A binder at this site has to cover a patch of β-sheet where aliphatic and aromatic side chains lie among charged ones, burying the greasy surface without stranding a charge away from water. The target was the C1q domain of hibernation-associated plasma protein HP-25 from Tamias sibiricus, and the binder was an 86-residue minibinder.

Target sequence: SSRPKSAFAVKLSERPPEPFQPIVFKEALYNQEGHFNMATGEFSCVLPGVYNFGFDIRLFQSSVKIRLMRDGIQVREKEAQANDSYKHAMGSVIMALGKGDKVWLESKLKGTESEKGITHIVFFGYLLYGK

Starting binder: MPKYIINGRSNTDDADVDFEKVKKFLDEFSEKYGLTAKLEKNGKRIKIVLTAKDPDENPFLPSYFNAIAAALADFDVIPIKIEFED

Modelled complex:
Amino acid sequence: SSRPKSAFAVKLSERPPEPFQPIVFKEALYNQEGHFNMATGEFSCVLPGVYNFGFDIRLFQSSVKIRLMRDGIQVREKEAQANDSYKHAMGSVIMALGKGDKVWLESKLKGTESEKGITHIVFFGYLLYGK
Amino acid sequence: MPKYIINGRSNTDDADVDFEKVKKFLDEFSEKYGLTAKLEKNGKRIKIVLTAKDPDENPFLPSYFNAIAAALADFDVIPIKIEFED
Repeated sequence: SSRPKSAFAVKLSERPPEPFQPIVFKEALYNQEGHFNMATGEFSCVLPGVYNFGFDIRLFQSSVKIRLMRDGIQVREKEAQANDSYKHAMGSVIMALGKGDKVWLESKLKGTESEKGITHIVFFGYLLYGK
Repeated sequence: MPKYIINGRSNTDDADVDFEKVKKFLDEFSEKYGLTAKLEKNGKRIKIVLTAKDPDENPFLPSYFNAIAAALADFDVIPIKIEFED
């Protein structure tokens, strides 16, 4: 029998429009189990265990302040700013989750429309081992 | 030409990594996102070399690495070392 599985990776190719709420990602790079909800922007834990969560950000003429949330509590934060060259920023956290726990990313900045800027955010997570 | 190298290892003591499923995933992902992925297996170790088919038009190559690494967990592969070569 196969091991229990829970993994996802999602991408947004624009600045998040609203701060302090789950970022809704527009493309699923991998979401085989469907544990990441594309409509709400939340990962919901189905399998209790220890998970690795992270984000990878590429910027050009743009800024971000991103926080990783677990059930409404910030557990990781990253800010970055790019001017005339690409910038790459990332963060990650390992944490134990129980069934029903939720994990998501939020912006701390209100999205400002910019025709020149580029913002790409990848959010990912996967189960390391069950409990 | 930039290369991203994922060195991974089987996550289980008794089960072999299903090389065919990993290869199928990598082929499909790479075709969809404009990558070239080469997969090597040596016992319980797996090496994946990623490059862009058109590096001038794929500034997101580093971002796809983390997506692949996350998906590999579903194939019982855990990354143990990550390298970048320019």

All structures here were modelled, so every effect on binding is a prediction rather than a measurement.

In the starting model, the binder's second helix lay across the target's Asp56, Val122, Phe124 and Tyr126, while aromatic residues on its first helix met the target's Glu27, Leu29 and Tyr30. Each mutant was built on and compared with the current lead, the best design up to that point.

## Mutant 1: Asn11Arg

After Asn11Arg, the modelled interface was plausibly more stable. In this binder loop, asparagine had only grazed the target's Arg3 and Leu128, whereas arginine hydrogen-bonded to the backbone of target Leu127 and Leu128. Its longer reach probably brought donors within range of the strand's carbonyls, outweighing losses that included the salt bridge from binder Asp76 to target Lys5. This mutant became the current lead.

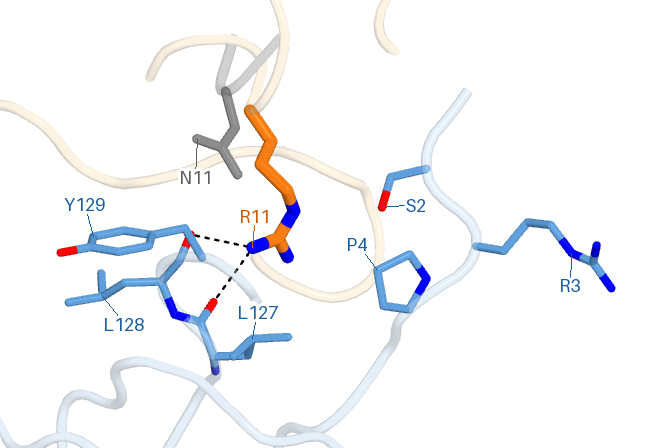
Asn11Arg beside target Arg3, Leu127 and Leu128, with the old side chain gray, the new one orange and target residues blue. Throughout, dashed lines are the polar contacts of just the one model drawn; the text follows the consensus of the predictions, so the two can differ.

## Mutant 2: Pro62Gln and Ala70Tyr

Introduced together, Pro62Gln and Ala70Tyr were a large setback for predicted binding. In the binder's second helix, Pro62 had rested against target His88, and Ala70 against target Phe124 and Tyr126. The mutant could not be placed reliably on the target. Tyrosine may have been too bulky for a space that suited a methyl group, but the blame could not be divided between the swaps. Both were dropped.

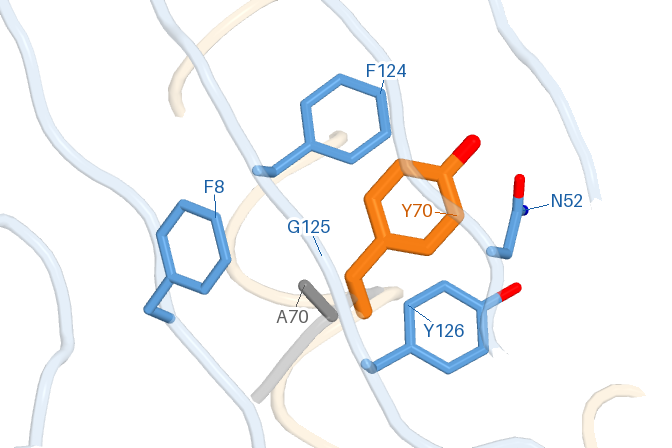
Ala70Tyr with target Phe8, Phe124 and Tyr126.

## Mutant 3: Ile78Glu

The swap was Ile78Glu, and the binder's predicted hold became looser. Isoleucine, on the binder's fourth strand, had leaned on target Leu128, while glutamate found no lasting partner. Binder Arg11 picked up contact with that leucine and binder Asp16 paired with target Arg3, but these gains apparently did not make up for replacing a hydrophobic contact with a charge. Ile78 stayed.

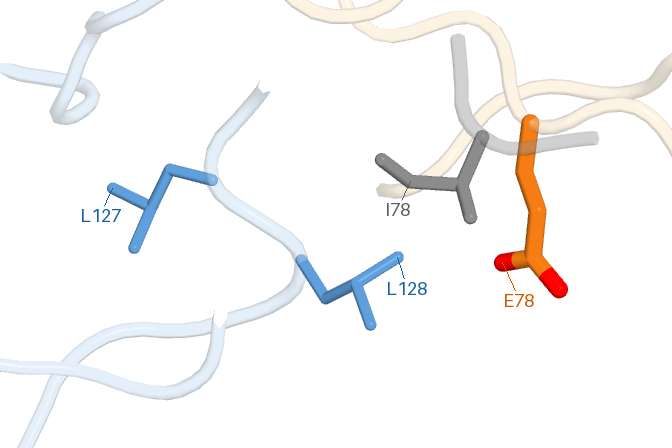
Ile78Glu with target Leu127 and Leu128.

## Mutant 4: Pro59Leu

The model said Pro59Leu left the interface about as strong as before. This binder loop proline had no persistent target contact in the current lead. Leucine touched target Arg58 and Tyr86 and made a backbone hydrogen bond to that arginine, while binder Phe60 lost its own contact there. The added contacts brought no clear advantage, and the swap was not kept.

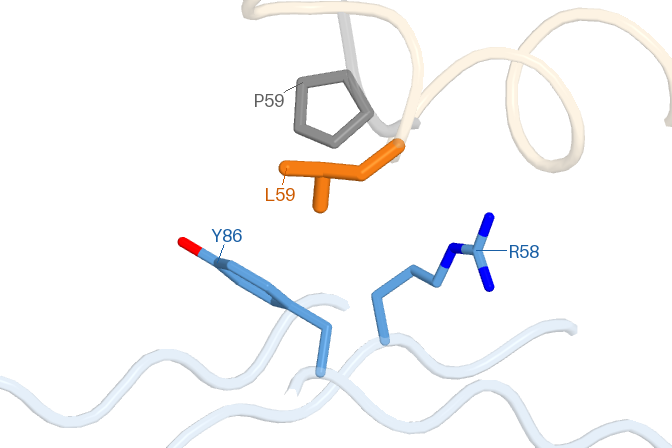
Pro59Leu with target Arg58 and Tyr86.

## Mutant 5: Asp74Trp

After Asp74Trp, the interface was predicted to be far less stable. Asp74, on the binder's second helix, had lain against target Lys5 and Tyr30 and hydrogen-bonded to Tyr30 and the Ser6 backbone, though it sat near the like charge of target Glu33. With tryptophan, no dependable binding arrangement emerged. A broad, rigid ring probably could neither fit this polar corner nor replace those bonds. The swap was discarded.

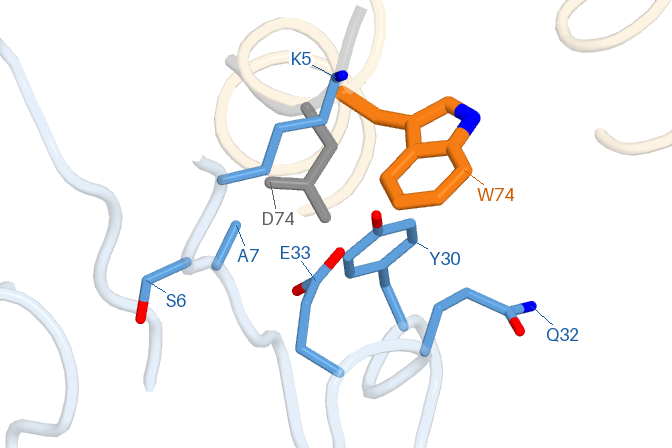
Asp74Trp with target Lys5, Ser6, Tyr30 and Glu33.

## Mutant 6: Ala67Phe

In this binder, Ala67Phe was a major setback for computed binding. The alanine, midway along the second helix, had touched target Leu29, and with phenylalanine the binder's position became uncertain. The helix likely ran too close to the target to admit a ring. Ala67 was retained.

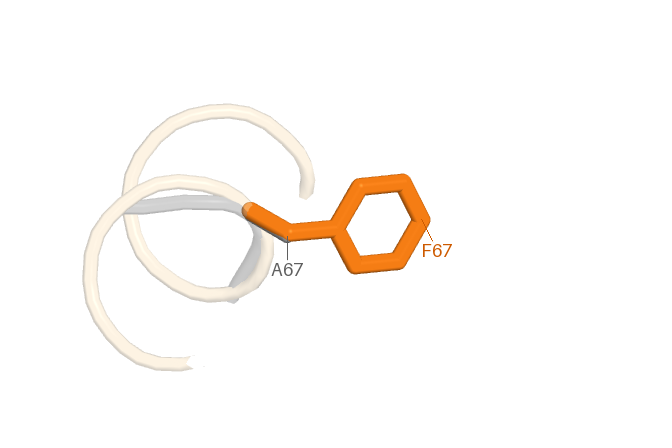
Ala67Phe, with the old binder laid onto the new pose and no target residue near enough to draw.

## Mutant 7: Asp74Gly

With Asp74Gly, the expected hold on the target was much looser. Glycine made a backbone hydrogen bond to target Lys5 but gave up the aspartate's bonds to target Ser6 and Tyr30. Binder Phe25 also lost touch with that tyrosine. Removing the charge near target Glu33 was therefore not enough, perhaps because the position needed side-chain contacts, or because glycine tends to destabilize helices. The current lead stood.

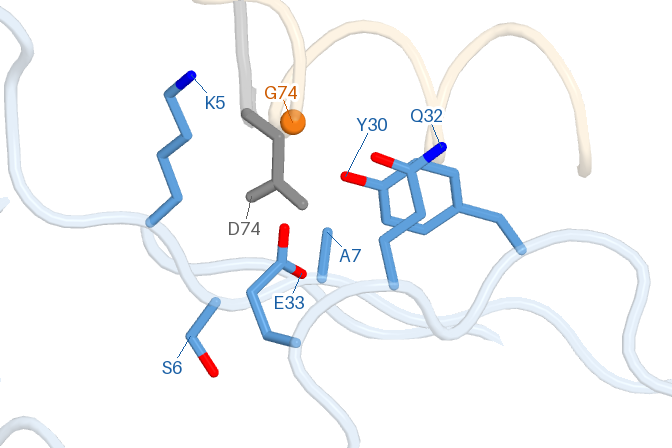
Asp74Gly with target Lys5, Ser6, Tyr30 and Glu33.

## Mutant 8: Val22Ile and Ser63Gly

According to the model, Val22Ile with Ser63Gly strengthened the interface. Binder position 22, in the first helix, made no sustained target contact with either side chain. In the second helix, Ser63 had sat against target Val122, while glycine only brushed target Asp56 and Val122. Binder Phe60 now reached that valine, and binder Tyr64 reached target Leu29. Trimming the serine may have let its neighbours settle closer, or isoleucine may have improved the binder's internal packing; neither swap was tested alone. Both entered the current lead.

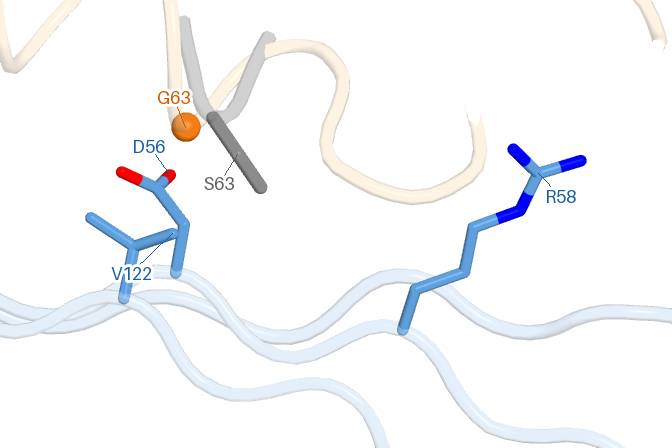
Ser63Gly with target Asp56, Arg58 and Val122.

## Mutant 9: Leu39Val and Leu61Glu

After Leu39Val and Leu61Glu, the computed interface was far less stable. Neither binder leucine, 39 in the second strand or 61 in a loop, had consistently touched the target, and nor did the new valine. Glutamate formed a salt bridge with target Lys11, but the binder shifted, losing the contacts of its Arg11, Phe29 and Phe60 with target Leu127, Leu29 and His120, respectively. This pair alone could not show which swap was responsible, and neither was kept.

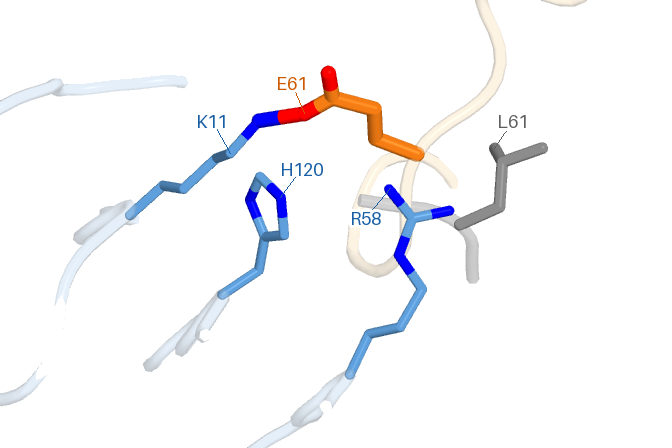
Leu61Glu with target Lys11, Arg58 and His120.

## Mutant 10: Leu61Glu and Ala70Val

Introduced as a pair, Leu61Glu and Ala70Val were a severe setback for predicted binding. Binder Leu61 had no regular target partner, while Ala70 had nestled against target Phe124 and Tyr126. The model found no convincing placement for the mutant. Branched valine may have crowded those rings, although the accompanying glutamate left its role unclear. Both swaps were dropped.

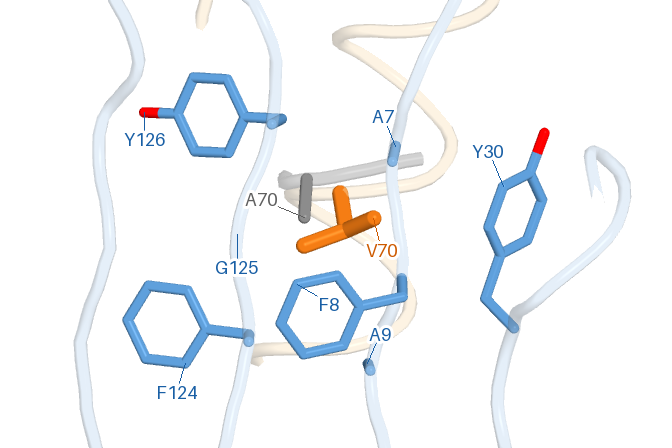
Ala70Val with target Tyr30, Phe124 and Tyr126.

## Mutant 11: Leu61Glu

The swap was Leu61Glu alone, and the predicted hold was far looser. Where leucine had made no lasting contact, glutamate again paired with target Lys11, and the binder again moved, giving up the same contacts with target Leu127, Leu29 and His120. This swap was thus sufficient for a large loss. The new charge may have drawn the binder out of register, or leucine may have supported the loop's shape. Leu61 stayed.

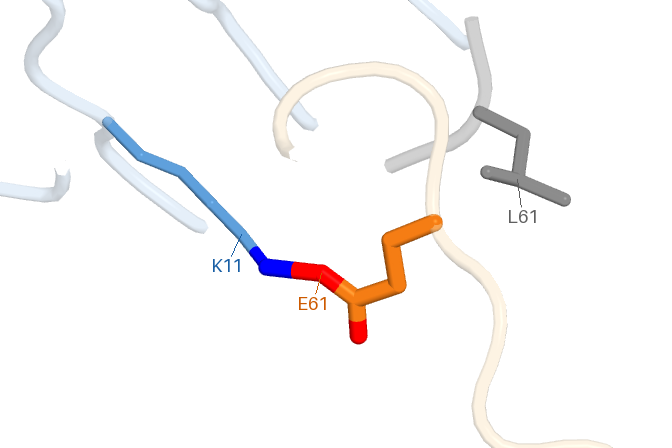
Leu61Glu with target Lys11.

## Mutant 12: Asp74Arg

The model said Asp74Arg strengthened the interface slightly. Arginine gave up the aspartate's hydrogen bonds but lay along target Ala7, Tyr30 and Gln32, and it replaced the like-charge approach to target Glu33 with a salt bridge. The backbone at binder Ala67 and Ala71 gained hydrogen bonds to target Tyr30. Unlike tryptophan or glycine, arginine offered a flexible chain with a complementary charge, which probably explains the difference. Losses, including the salt bridge from binder Asp76 to target Arg3, may have kept the gain small. This mutant became the current lead.

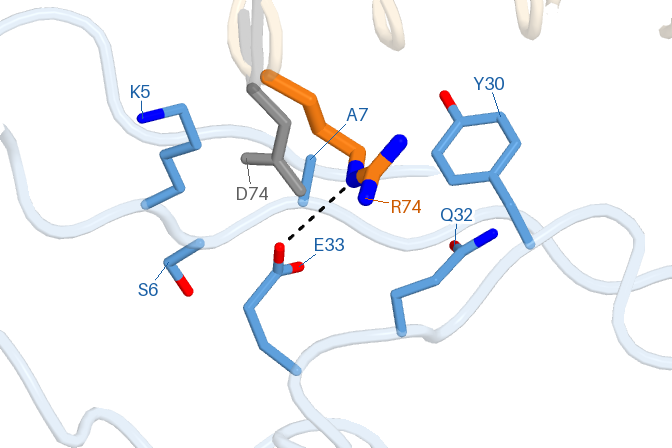
Asp74Arg with target Ala7, Tyr30, Gln32 and Glu33.

## Mutant 13: Ala67His

After Ala67His, the interface was expected to be much less stable. The backbone of binder Ala67 had hydrogen-bonded to target Tyr30, and the histidine mutant had no trustworthy position on the target. A polar ring fared like the nonpolar phenylalanine, suggesting that size was the obstacle. The swap was discarded.

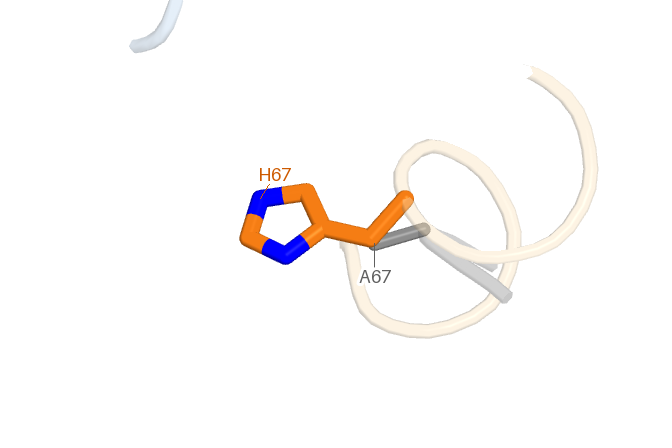
Ala67His, with the old binder laid onto the new pose and no target residue near enough to draw.

## Mutant 14: Met1Leu

In this binder, Met1Leu was roughly neutral for predicted binding. Neither side chain engaged the target steadily from the binder's N-terminus. Binder Arg11 and Arg74 gained contact with target Arg3 and Glu33, respectively, with no evident link to the swap. It was not carried forward.

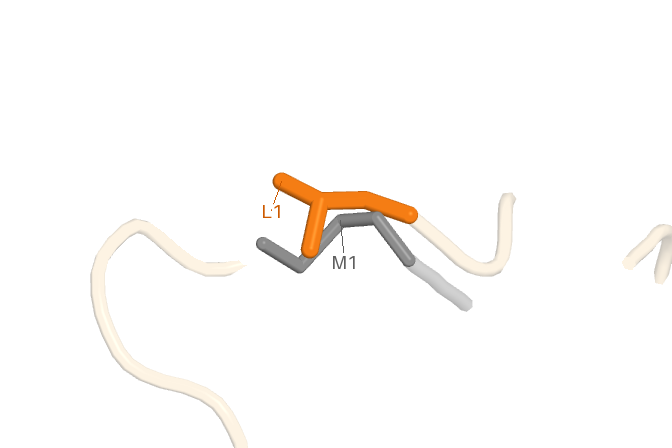
Met1Leu, with no target residue near enough to draw.

## Mutant 15: Tyr33Arg and Arg74Asp

With Tyr33Arg and Arg74Asp, the modelled hold was looser. On the binder's first helix, Arg33 replaced the tyrosine's hydrogen bond to target Glu27 with a salt bridge and still touched target Leu29. Binder Asp74 hydrogen-bonded to target Tyr30 and the backbone of Ser6 and Ala7, but the pairing with target Glu33 was gone. That reversal probably contributed, given mutant 12, while the effect of Tyr33Arg was not isolated. Neither swap was kept.

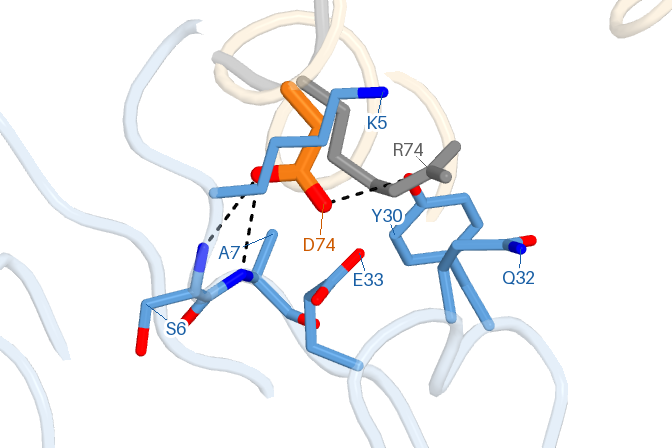
Arg74Asp with target Ser6, Ala7, Tyr30 and Glu33.

## What the predictions favored

The best design was mutant 12, which carried Asn11Arg, Val22Ile, Ser63Gly and Asp74Arg. It was predicted to bind far better than the starting binder, and its interface was modelled with confidence.

Final binder: MPKYIINGRSRTDDADVDFEKIKKFLDEFSEKYGLTAKLEKNGKRIKIVLTAKDPDENPFLPGYFNAIAAALARFDVIPIKIEFED

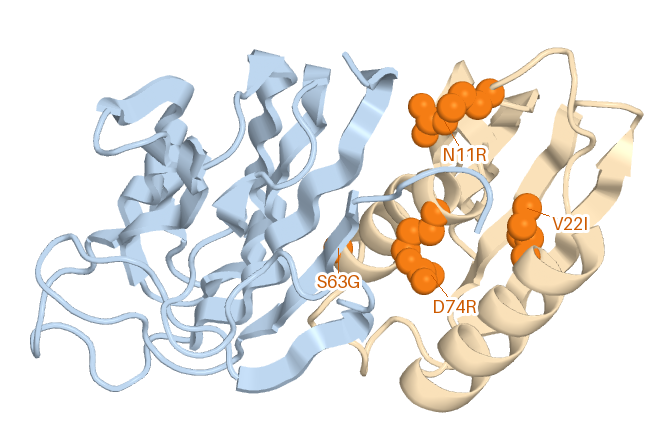
The final complex, with the target pale blue, the binder pale orange and side chains that differ from the start as orange spheres.

The predictions favored a binder helix that sat close to the target, with small alanines at 67 and 70 facing target Tyr30, Phe124 and Tyr126, and with binder Asn66 bonding to target Asp56. Binder aromatics surrounded this core: Phe25, Phe29, Tyr33 and Tyr64 covered target Leu29 and Tyr30, and Phe60 spread over target residues 11 to 13 and 120 to 122. Long, positive side chains were preferred at binder position 11, reaching the backbone of target Leu127 and Leu128, and slightly at 74, pairing with target Glu33. Glycine at binder position 63 was favored together with isoleucine at 22.

On the binder, the predictions argued against rings at 67, tryptophan or glycine at 74, and glutamate in place of Leu61 or Ile78, even where it gained a salt bridge. Larger residues at 70 also looked risky, although they were only tried alongside other swaps.